# Designing an antibody Fv against ribosomal protein bL12

Target, large ribosomal subunit protein bL12 (residues written without a prefix): MADLKAFAEQLVNLTVKEVSELATILKEEYGIEPAAAAVAVAGPAAGGAAAAAEEKTSFDVVLKAAGANKLAIVKLVKELTGLGLKEAKDMVDSAPSAIKEGIAKADAEAMKKQLEEAGAEVELK

Starting Fv (heavy chain H: and light chain L:, each numbered sequentially): VH: QVQLVQSGAEVKKPGASVKVSCKAFGYNPISLQSHWVRQAPGQGLEWVGWINLKFSETNYAQKFQGRVTMTRDTSISTAYMELSRLRSDDTAVYYCAREFFDDEDRPIWGQGTMVTVSS VL: DIQMTQSPSSVSASVGDRVTIACRASESNEFDFNWYQQRPGKAPQLLIYAADNLASGVPSRFSGSGSGTDFTLTINSLQPEDFATYYCQQQLGSELTFGGGTKLEIK

Predicted starting complex, target first:
């Protein structure tokens, strides 16, 4: 079981601005937002939590190409995967390659964004 | 310059848990893995695991699977390691370390946290 | 699991001596193979990375070599500050491993 009390303490210590930014991140990256009052009455219609469990919940981050900054992409792949330098370089050299498999949508989208900002071509599968 | 400051020494009884913190101060240019390494008195270095500071992904040494949990709070640049079901042979100094891969940057180590497990 | 065997476990030497420390790994690559120095009461410090590259600020009397499964750290002309414990370390995949350490004592 995750340490929910420690997580709750972190949440209550956030400023109002930080809470607002977190809510935006949750909505935009994870699809999580406060329940709309109108849909909370209907269990099947509000079964978004159950439907979310049936939706694709894991994604692969596929590096299609490293672009012009291959060294920068190797360094970033090492950071994102926690692998050694050799393994990170091998992944980049063998592109298209899956650098992460079976991760949550929000993490996959964040990794894709970070790699694209560094010049790589990335696909989520 | 980046500095890592760890929480203070802890004394625990067998069967308890301990949670050690490691807070980064100063300029922190790139978020990297936060490693935890321990050293029993008079013994060598032992890698416990790492946590990715951005994504909370963890990797633990096999010896600690099921007993260690690593977490982080990016808003205060702090990583945590919690070790449960403590035994006397968990008595050690616990170090956090961060790798910075801006070319020739060296890893930065915290000062260590002594955890003593005794009856 | 990776096995790293470091030898000798201790060595006594005098200032000015040359010392060689060996590390053998059951699986290894030189790109992720490192040496650390730890002085008493202090956190470890990176000494050599990628088998043979000196970390910033490390004196040239230190050198590393090796490939495959066998690696060495050599210290030429020992200085008083070199009396410490030395560890080899590597990463294969996502896992890190340290050698058992070599304590270098003044004698």
């Amino acid at each position: 079981m995750a340490d929910l009390k420690a997580f709750a303490e972190q949440l209550v210590n956030l400023t109002v601005k930080e809470v607002s930014e977190l809510a935006t991140i949750l909505k935009e990256e994870y699809g999580i937002e406060p329940a709309a009052a109108a849909v909370a009455v209907a269990g099947p219609a509000a079964g978004g939590a159950a439907a979310a469990a049936e939706e694709k919940t894991s994604f692969d981050v596929v590096l299609k190409a490293a672009g012009a900054n291959k060294l920068a992409i190797v360094k970033l792949v090492k950071e994102l995967t926690g692998l050694g330098l050799k393994e990170a370089k091998d992944m980049v050299d063998s592109a298209p390659s899956a650098i992460k498999e079976g991760i949550a949508k929000a993490d996959a989208e964040a990794m894709k964004k970070q790699l694209e900002e560094a010049g790589a071509e990335v696909e989520l599968k | 310059q980046v500095q890592l400051v760890q929480s203070g020494a802890e004394v625990k009884k067998p069967g308890a848990s301990v949670k050690v913190s490691c807070k980064a101060f100063g300029y922190n240019p790139i978020s990297l893995q936060s490693h935890w390494v321990r050293q029993a008195p008079g013994q060598g270095l032992e890698w416990v695991g790492w946590i990715n500071l951005k994504f909370s992904e963890t990797n633990y040494a096999q010896k600690f699977q099921g007993r260690v949990t690593m977490t982080r709070d990016t808003s205060i640049s702090t990583a945590y390691m919690e070790l449960s079901r403590l035994r006397s042979d968990d008595t050690a100094v616990y170090y956090c370390a961060r790798e910075f891969f801006d070319d020739e940057d060296r890893p930065i180590w915290g000062q260590g946290t002594m955890v003593t497990v005794s009856s | 699991d990776i096995q790293m065997t470091q030898s000798p476990s201790s060595v006594s030497a005098s200032v000015g001596d040359r010392v060689t420390i060996a590390c053998r790994a059951s699986e290894s690559n030189e790109f992720d193979f490192n040496w650390y120095q730890q002085r008493p009461g202090k956190a470890p410090q990176l000494l050599i990375y990628a088998a043979d590259n000196l970390a910033s600020g490390v004196p040239s009397r230190f050198s590393g070599s090796g490939s495959g499964t066998d690696f060495t750290l050599t210290i030429n002309s020992l200085q008083p500050e070199d009396f410490a414990t030395y560890y080899c370390q590597q990463q294969l995949g996502s896992e890190l491993t340290f050698g058992g350490g070599t304590k270098l004592e003044i004698k």

All structures and binding outcomes here are computed predictions, with no affinity measurements behind them.

## CDR-H1 and CDR-L3

Q: What does H:Q33Y/L:G93D do to the starting design?

A: Predicted affinity is far lower, and the candidate cannot be placed reliably on the target. In the parent sequence, H:Q33 hydrogen-bonds to the backbone of target E79, while the L:G93 backbone bonds to G84 and E87. Tyrosine may crowd the first site, and aspartate may repel E87.

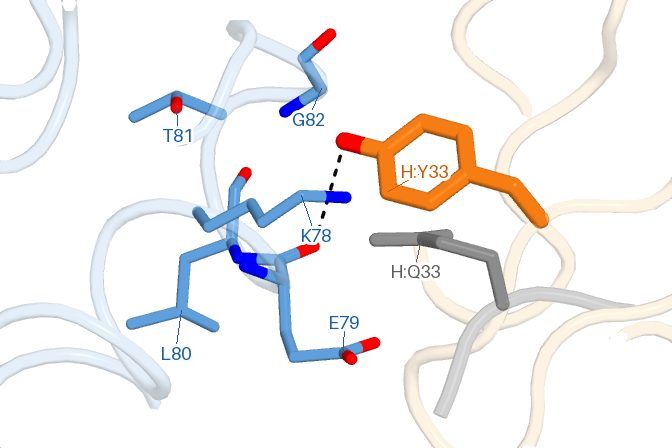
H:Q33Y near target E79 and G82, with the old side chain gray, the new one orange and target residues blue. Each close-up shows one of several predicted models, with close polar atoms joined by dashes; the text counts only contacts that most of the models share.

Q: How does H:I30T/H:S31G fare?

A: It is predicted to bind slightly better and becomes the parent sequence. Both old residues only graze target E79, and neither smaller replacement keeps a steady contact, so the contacts do not explain the gain.

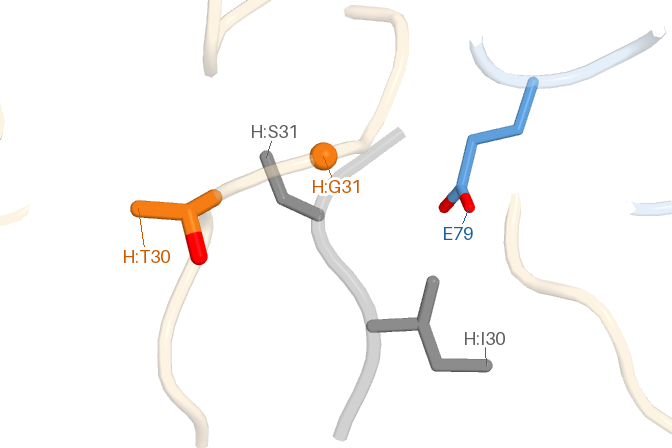
H:I30T/H:S31G near target E79, with the old binder overlaid on the new pose.

Q: What follows from L:S94T?

A: Predicted affinity is essentially unchanged, so serine stays. Threonine's extra methyl group may account for its packing against target L83, which serine only brushes. Elsewhere, H:L32 gains a backbone hydrogen bond to E79 while H:F101 loses its packing there.

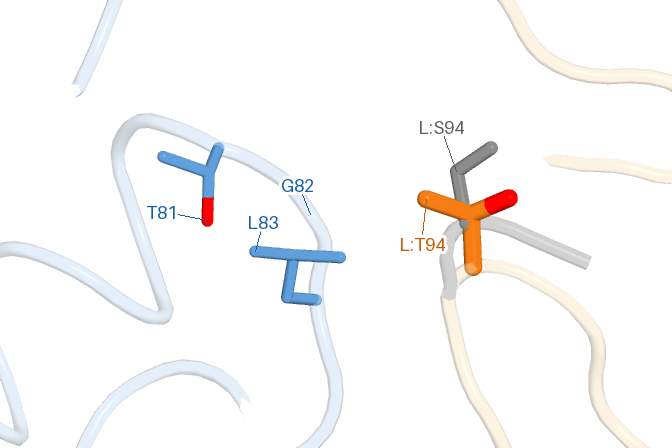
L:S94T beside target T81, G82 and L83.

## The heavy-chain loops around target E79

Q: What is the effect of H:Q33D/H:F101L?

A: The modelled interaction gets much weaker, with no dependable binding arrangement. H:Q33 had bonded to the E79 backbone, and H:F101 in CDR-H3 had rested against K75, K78 and E79. Aspartate is shorter than glutamine and brings negative charge toward E79, a plausible cause that this pair cannot isolate.

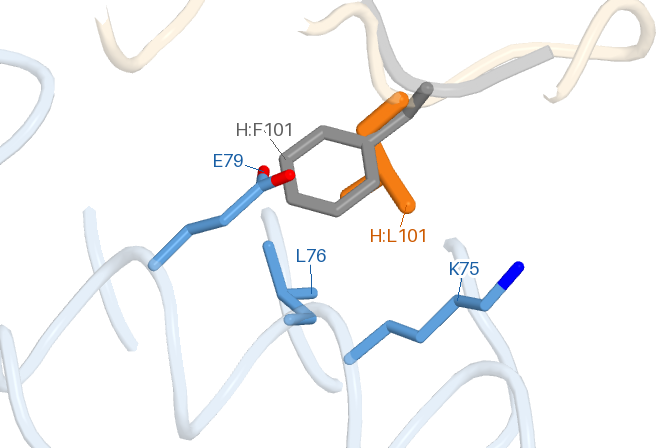
H:F101L with target K75, L76 and E79, the old binder superimposed on the new pose.

Q: How does H:N52Y in CDR-H2 compare with the parent sequence?

A: It is predicted to bind far worse, and its position becomes uncertain. Asparagine lightly touches target E79 and L80, so the space there may be too tight for an aromatic ring.

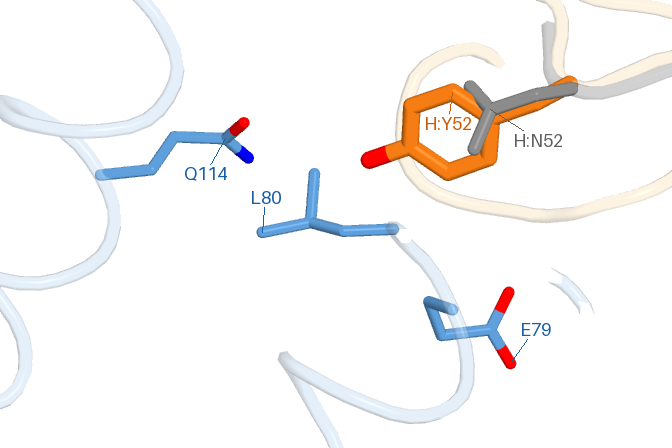
H:N52Y near target E79, L80 and Q114, shown as an overlay.

Q: What happens with H:L32R/H:Q33D?

A: The predicted effect is strongly negative, leaving no trustworthy pose. The changes replace both a leucine packed against E79 and the glutamine bonded to its backbone. H:Q33D now appears in two large losses, which casts suspicion on it.

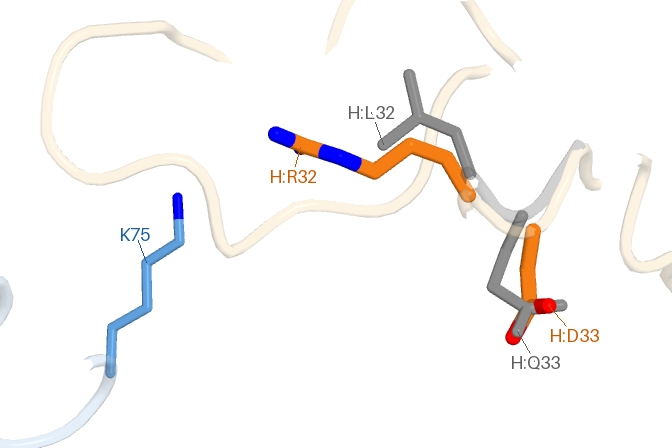
H:L32R/H:Q33D with target K75, shown as an overlay.

## CDR-H2 and CDR-L3

Q: What does H:K54N/L:L92H do?

A: Predicted affinity is lower. H:K54 hydrogen-bonds to target Q114, which the shorter asparagine hardly reaches, while L:92 only grazes E87 as either residue. H:F101 also loses packing against E79, and H:K19 comes near the like-charged target K5, so several causes are possible.

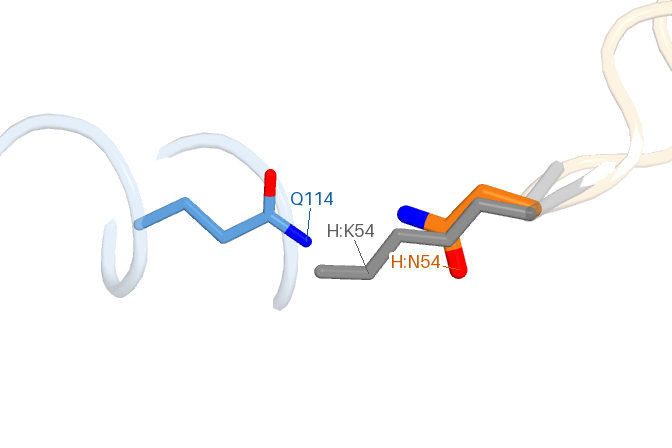
H:K54N beside target Q114.

Q: And L:L92N alone?

A: The modelled interaction gets slightly stronger, and the change is carried forward. Contact with target E87 remains marginal. A small polar residue may suit this charged edge better than leucine, but no new bond explains the gain.

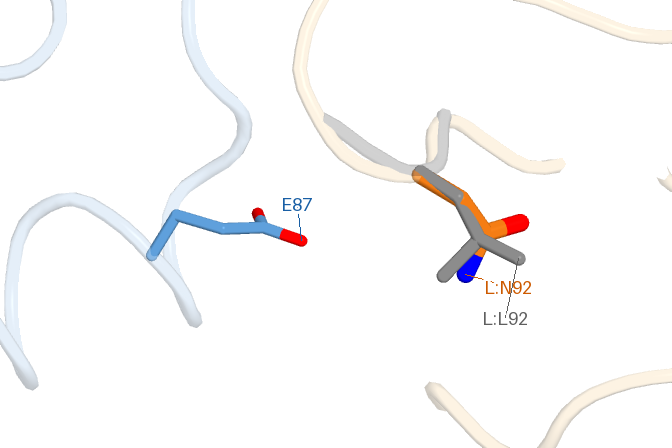
L:L92N beside target E87.

Q: How does L:Q91E/L:G93D fare?

A: This candidate is predicted to bind far worse and finds no reliable placement. L:Q91 had bonded to the G82 backbone and packed against G84, while L:G93 had bonded to G84 and E87. Glutamate cannot donate a hydrogen bond as glutamine does, and both new acids may be repelled by E87.

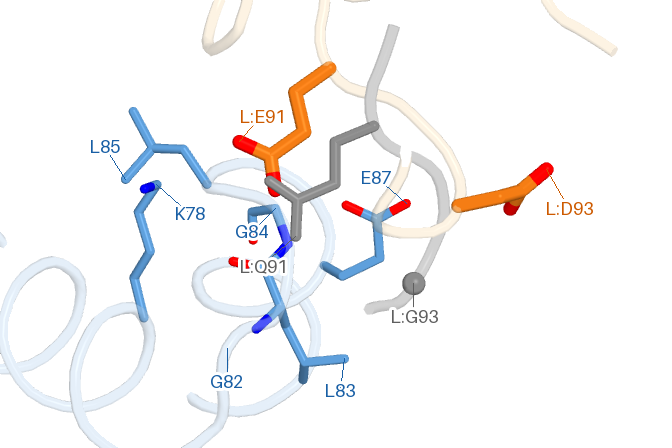
L:Q91E/L:G93D near target G82, G84 and E87.

## The heavy chain along target K75 to G82

Q: What results from H:W50T/H:F101K?

A: Predicted affinity is higher, making this the parent sequence. Threonine gives up tryptophan's packing against G82, and lysine only skims E79 where phenylalanine had packed against K78 and E79. Meanwhile H:N52 gains a hydrogen bond to the L80 backbone. Removing bulk may let the loops settle differently, though neither change can be credited alone.

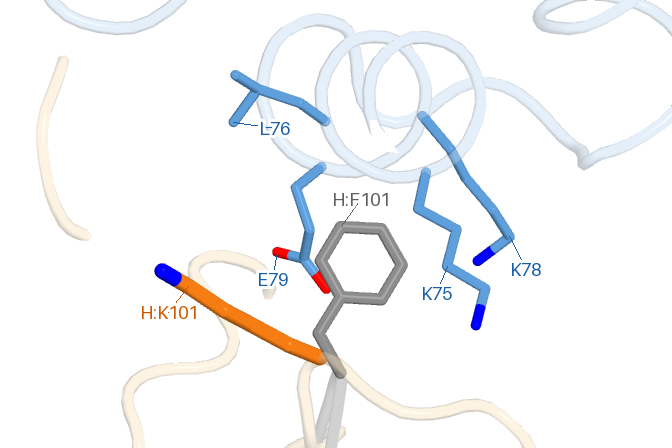
H:F101K near target K75, K78 and E79.

Q: What does H:L32R/H:K101L do from there?

A: The predicted effect is positive, and both changes are kept. H:L101 packs against K75, K78 and E79, probably using the hydrocarbon stretches of those charged side chains. H:F100 gains a backbone hydrogen bond to K78, and H:D102 and H:D105 now lie against K75.

These gains apparently outweigh the loss of H:L32's packing and backbone bond to E79, which arginine only brushes, and of H:N52's bond to L80. Both new residues appeared earlier in losing pairs with H:Q33D, which further implicates that aspartate, although the parent sequence differed.

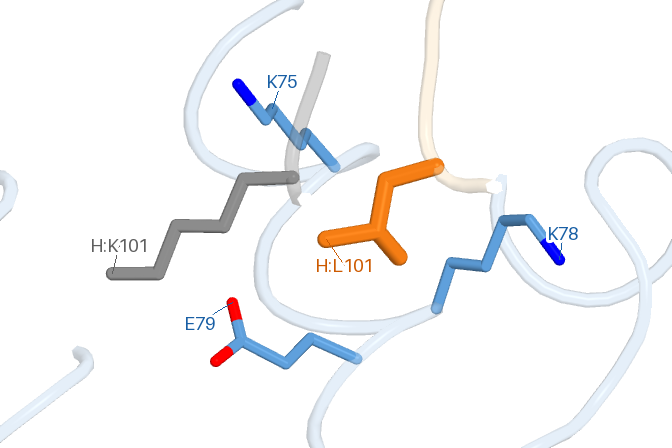
H:K101L with target K75, K78 and E79, the old binder overlaid on the new pose.

## The light chain at target G82 to K86

Q: What is the effect of L:F31M/L:Q91T?

A: Predicted affinity is much lower, and no pose is convincing. In the parent sequence, L:F31 lies against K86 and L:Q91 bonds to the G82 backbone. Methionine lacks the flat ring, and threonine is probably too short to keep the bond.

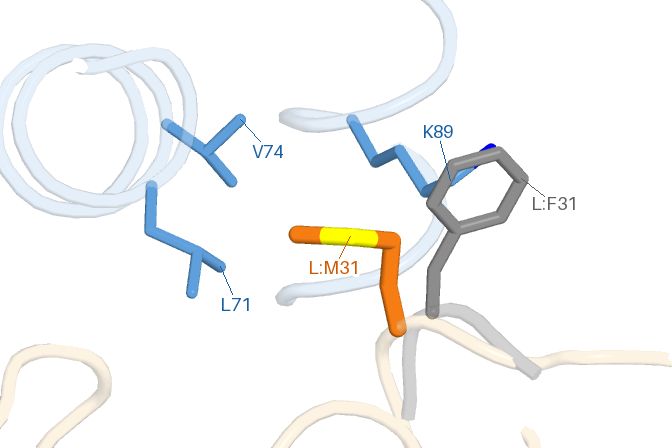
L:F31M with target L71, V74 and K89, shown as an overlay.

## CDR-H3 and the neighbouring heavy-chain loops

Q: How does H:P107Y fare?

A: It is predicted to bind far worse. Neither residue contacts the target steadily, yet H:F100 loses its bond to K78, and H:L101 and H:D102 stop packing against K75. New polar contacts from H:R32 and H:N52 do not compensate. Proline's rigid ring probably helps shape CDR-H3.

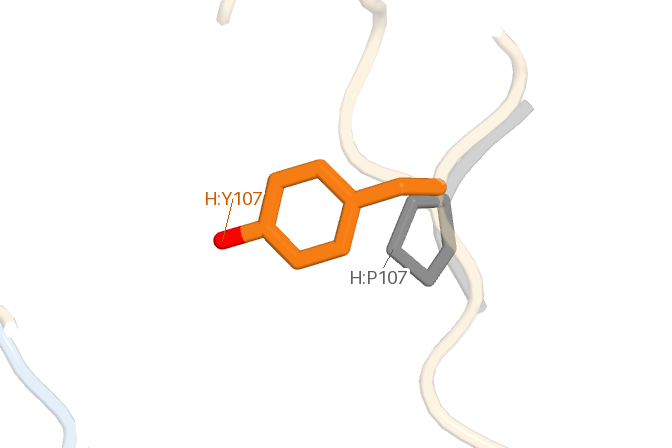
H:P107Y, with no target residue close enough to draw.

Q: What happens with H:S34M/H:E57T?

A: The modelled interaction gets weaker. H:34 makes no steady contact either way, but neutral threonine forfeits the H:E57 salt bridge to target K100. CDR-H3 also loses contacts with K75 and K78, while H:R32 and H:Q33 gain some with E79. The lost charge pair is a likely contributor, though methionine could act indirectly.

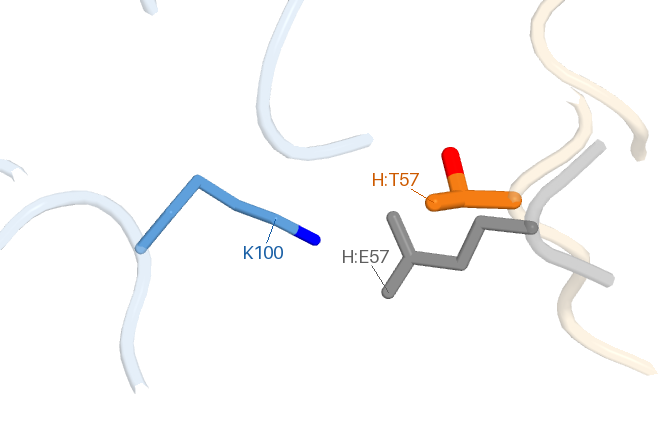
H:E57T beside target K100.

Q: What does H:K54L do?

A: The predicted effect is negative. Lysine and leucine both only skim target A110 and Q114, and the candidate even gains an H:R32 salt bridge to E79 and an H:N52 bond to the L80 backbone. The contacts leave this loss unexplained.

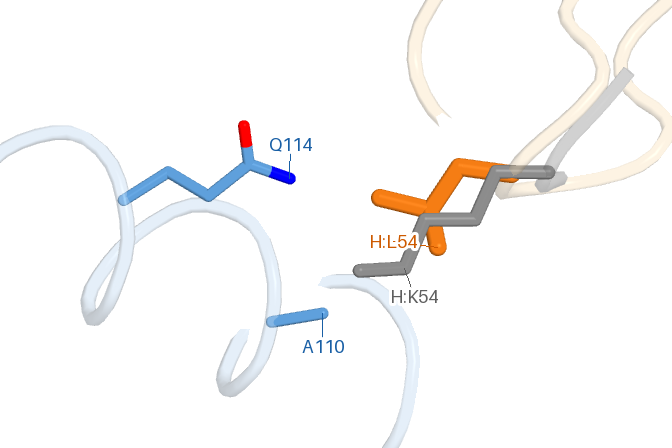
H:K54L near target A110 and Q114.

## Polar contacts across both chains

Q: How does H:E57T/L:D32G compare with the parent sequence?

A: Predicted affinity is far lower, and the binder has no well-defined placement. Besides removing the K100 salt bridge, the pair strips away the L:D32 side chain, which packs against G84 and L85 and bonds to the backbone of L85 and K86. Aspartate plausibly caps the start of that target helix despite nearby E87, a job glycine cannot do.

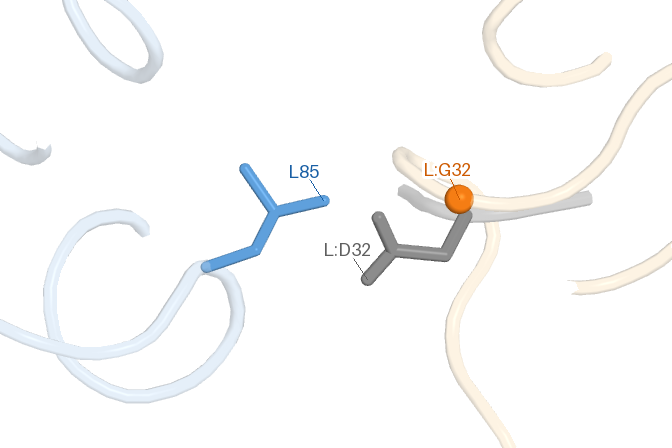
L:D32G near target L85, shown as an overlay.

Q: What follows from H:N52V/H:D102Q?

A: The modelled interaction gets much weaker. Valine, like asparagine, makes only glancing contacts. Glutamine hydrogen-bonds to E79 and the K75 backbone but cannot keep aspartate's salt bridge to K75. H:Q33 also loses its hold on E79 and G82, and H:F100 its bond to K78, suggesting that the new bonds come with a poorer overall fit.

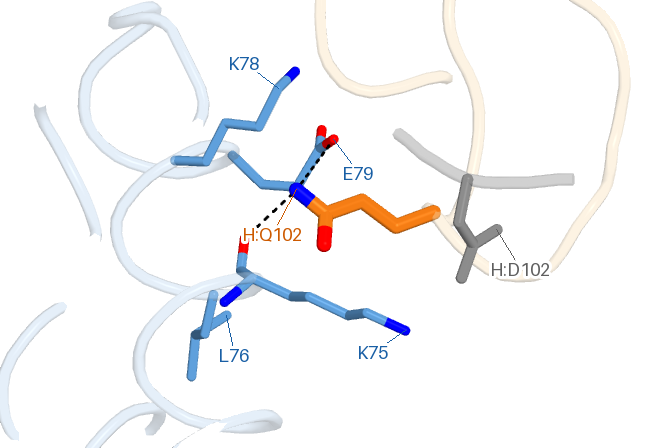
H:D102Q with target K75, K78 and E79, shown as an overlay.

Q: What is the effect of H:E99L/L:Q91E?

A: The candidate is predicted to bind far worse, with no credible pose. Leucine cannot replace the H:E99 salt bridge to target K78, and glutamate lacks the amide that L:Q91 offers the G82 backbone. Either loss could matter.

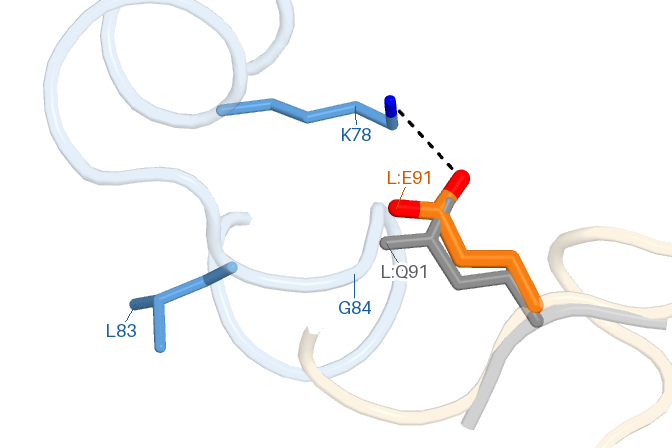
L:Q91E near target K78, L83 and G84, shown as an overlay.

Q: How does H:Q33F/H:D102N fare?

A: The predicted effect is strongly negative. Phenylalanine packs against E79 and G82 but cannot make glutamine's hydrogen bond, and asparagine loses the packing and salt bridge with K75. H:E99 and H:F100 lose their bonds to K78, while H:R32 pairs with E79 but approaches the like-charged K78. Packing alone seems a poor substitute for these polar contacts.

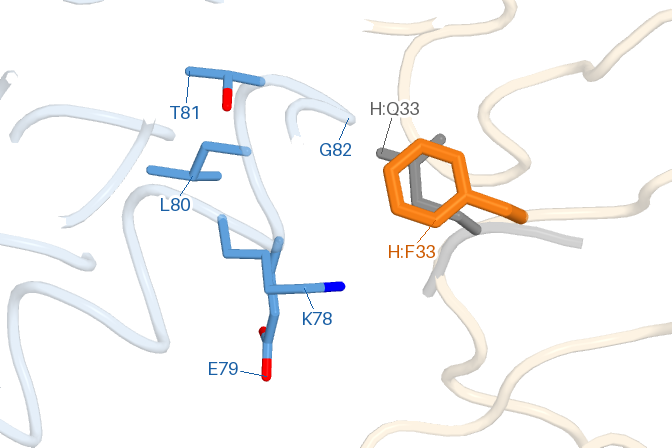
H:Q33F near target K78, E79 and G82.

## The whole interface

The best design carries H:I30T/H:S31G/H:L32R/H:W50T/H:F101L/L:L92N. It is predicted to bind far better than the starting Fv, with moderate confidence in the modelled interface.

Its sequence: VH: QVQLVQSGAEVKKPGASVKVSCKAFGYNPTGRQSHWVRQAPGQGLEWVGTINLKFSETNYAQKFQGRVTMTRDTSISTAYMELSRLRSDDTAVYYCAREFLDDEDRPIWGQGTMVTVSS VL: DIQMTQSPSSVSASVGDRVTIACRASESNEFDFNWYQQRPGKAPQLLIYAADNLASGVPSRFSGSGSGTDFTLTINSLQPEDFATYYCQQQNGSELTFGGGTKLEIK

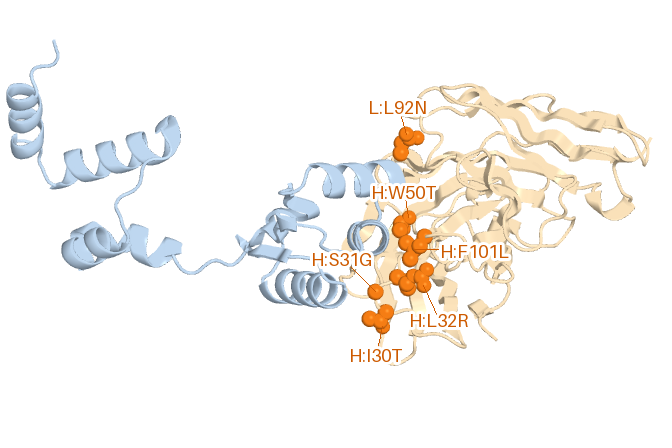
The final complex, with the target pale blue, the binder pale orange and side chains that differ from the start as orange spheres.

On the heavy chain, the predictions favor acids facing the target's lysines: H:E57 at K100, H:E99 at K78, and H:D102 and H:D105 at K75. Hydrophobic packing accompanies them, with H:L101 along K75, K78 and E79, and H:F55, which was never varied, against L80, D107 and M111.

The exposed target backbone from E79 to K86 appears to want hydrogen-bond partners of the right length: glutamine at H:33 and L:91, aspartate at L:32, and the backbone of glycine at L:93. Beside them, L:N29 and L:F31 pack against K86. Much of this evidence comes from paired changes, so individual roles are inferred.

The predictions also favor keeping H:P107, H:N52 and H:K54, however little they touch the target. They argue against aromatic or acidic residues at H:33, acids at L:91 or L:93, and neutralizing the acids that pair with the target's lysines.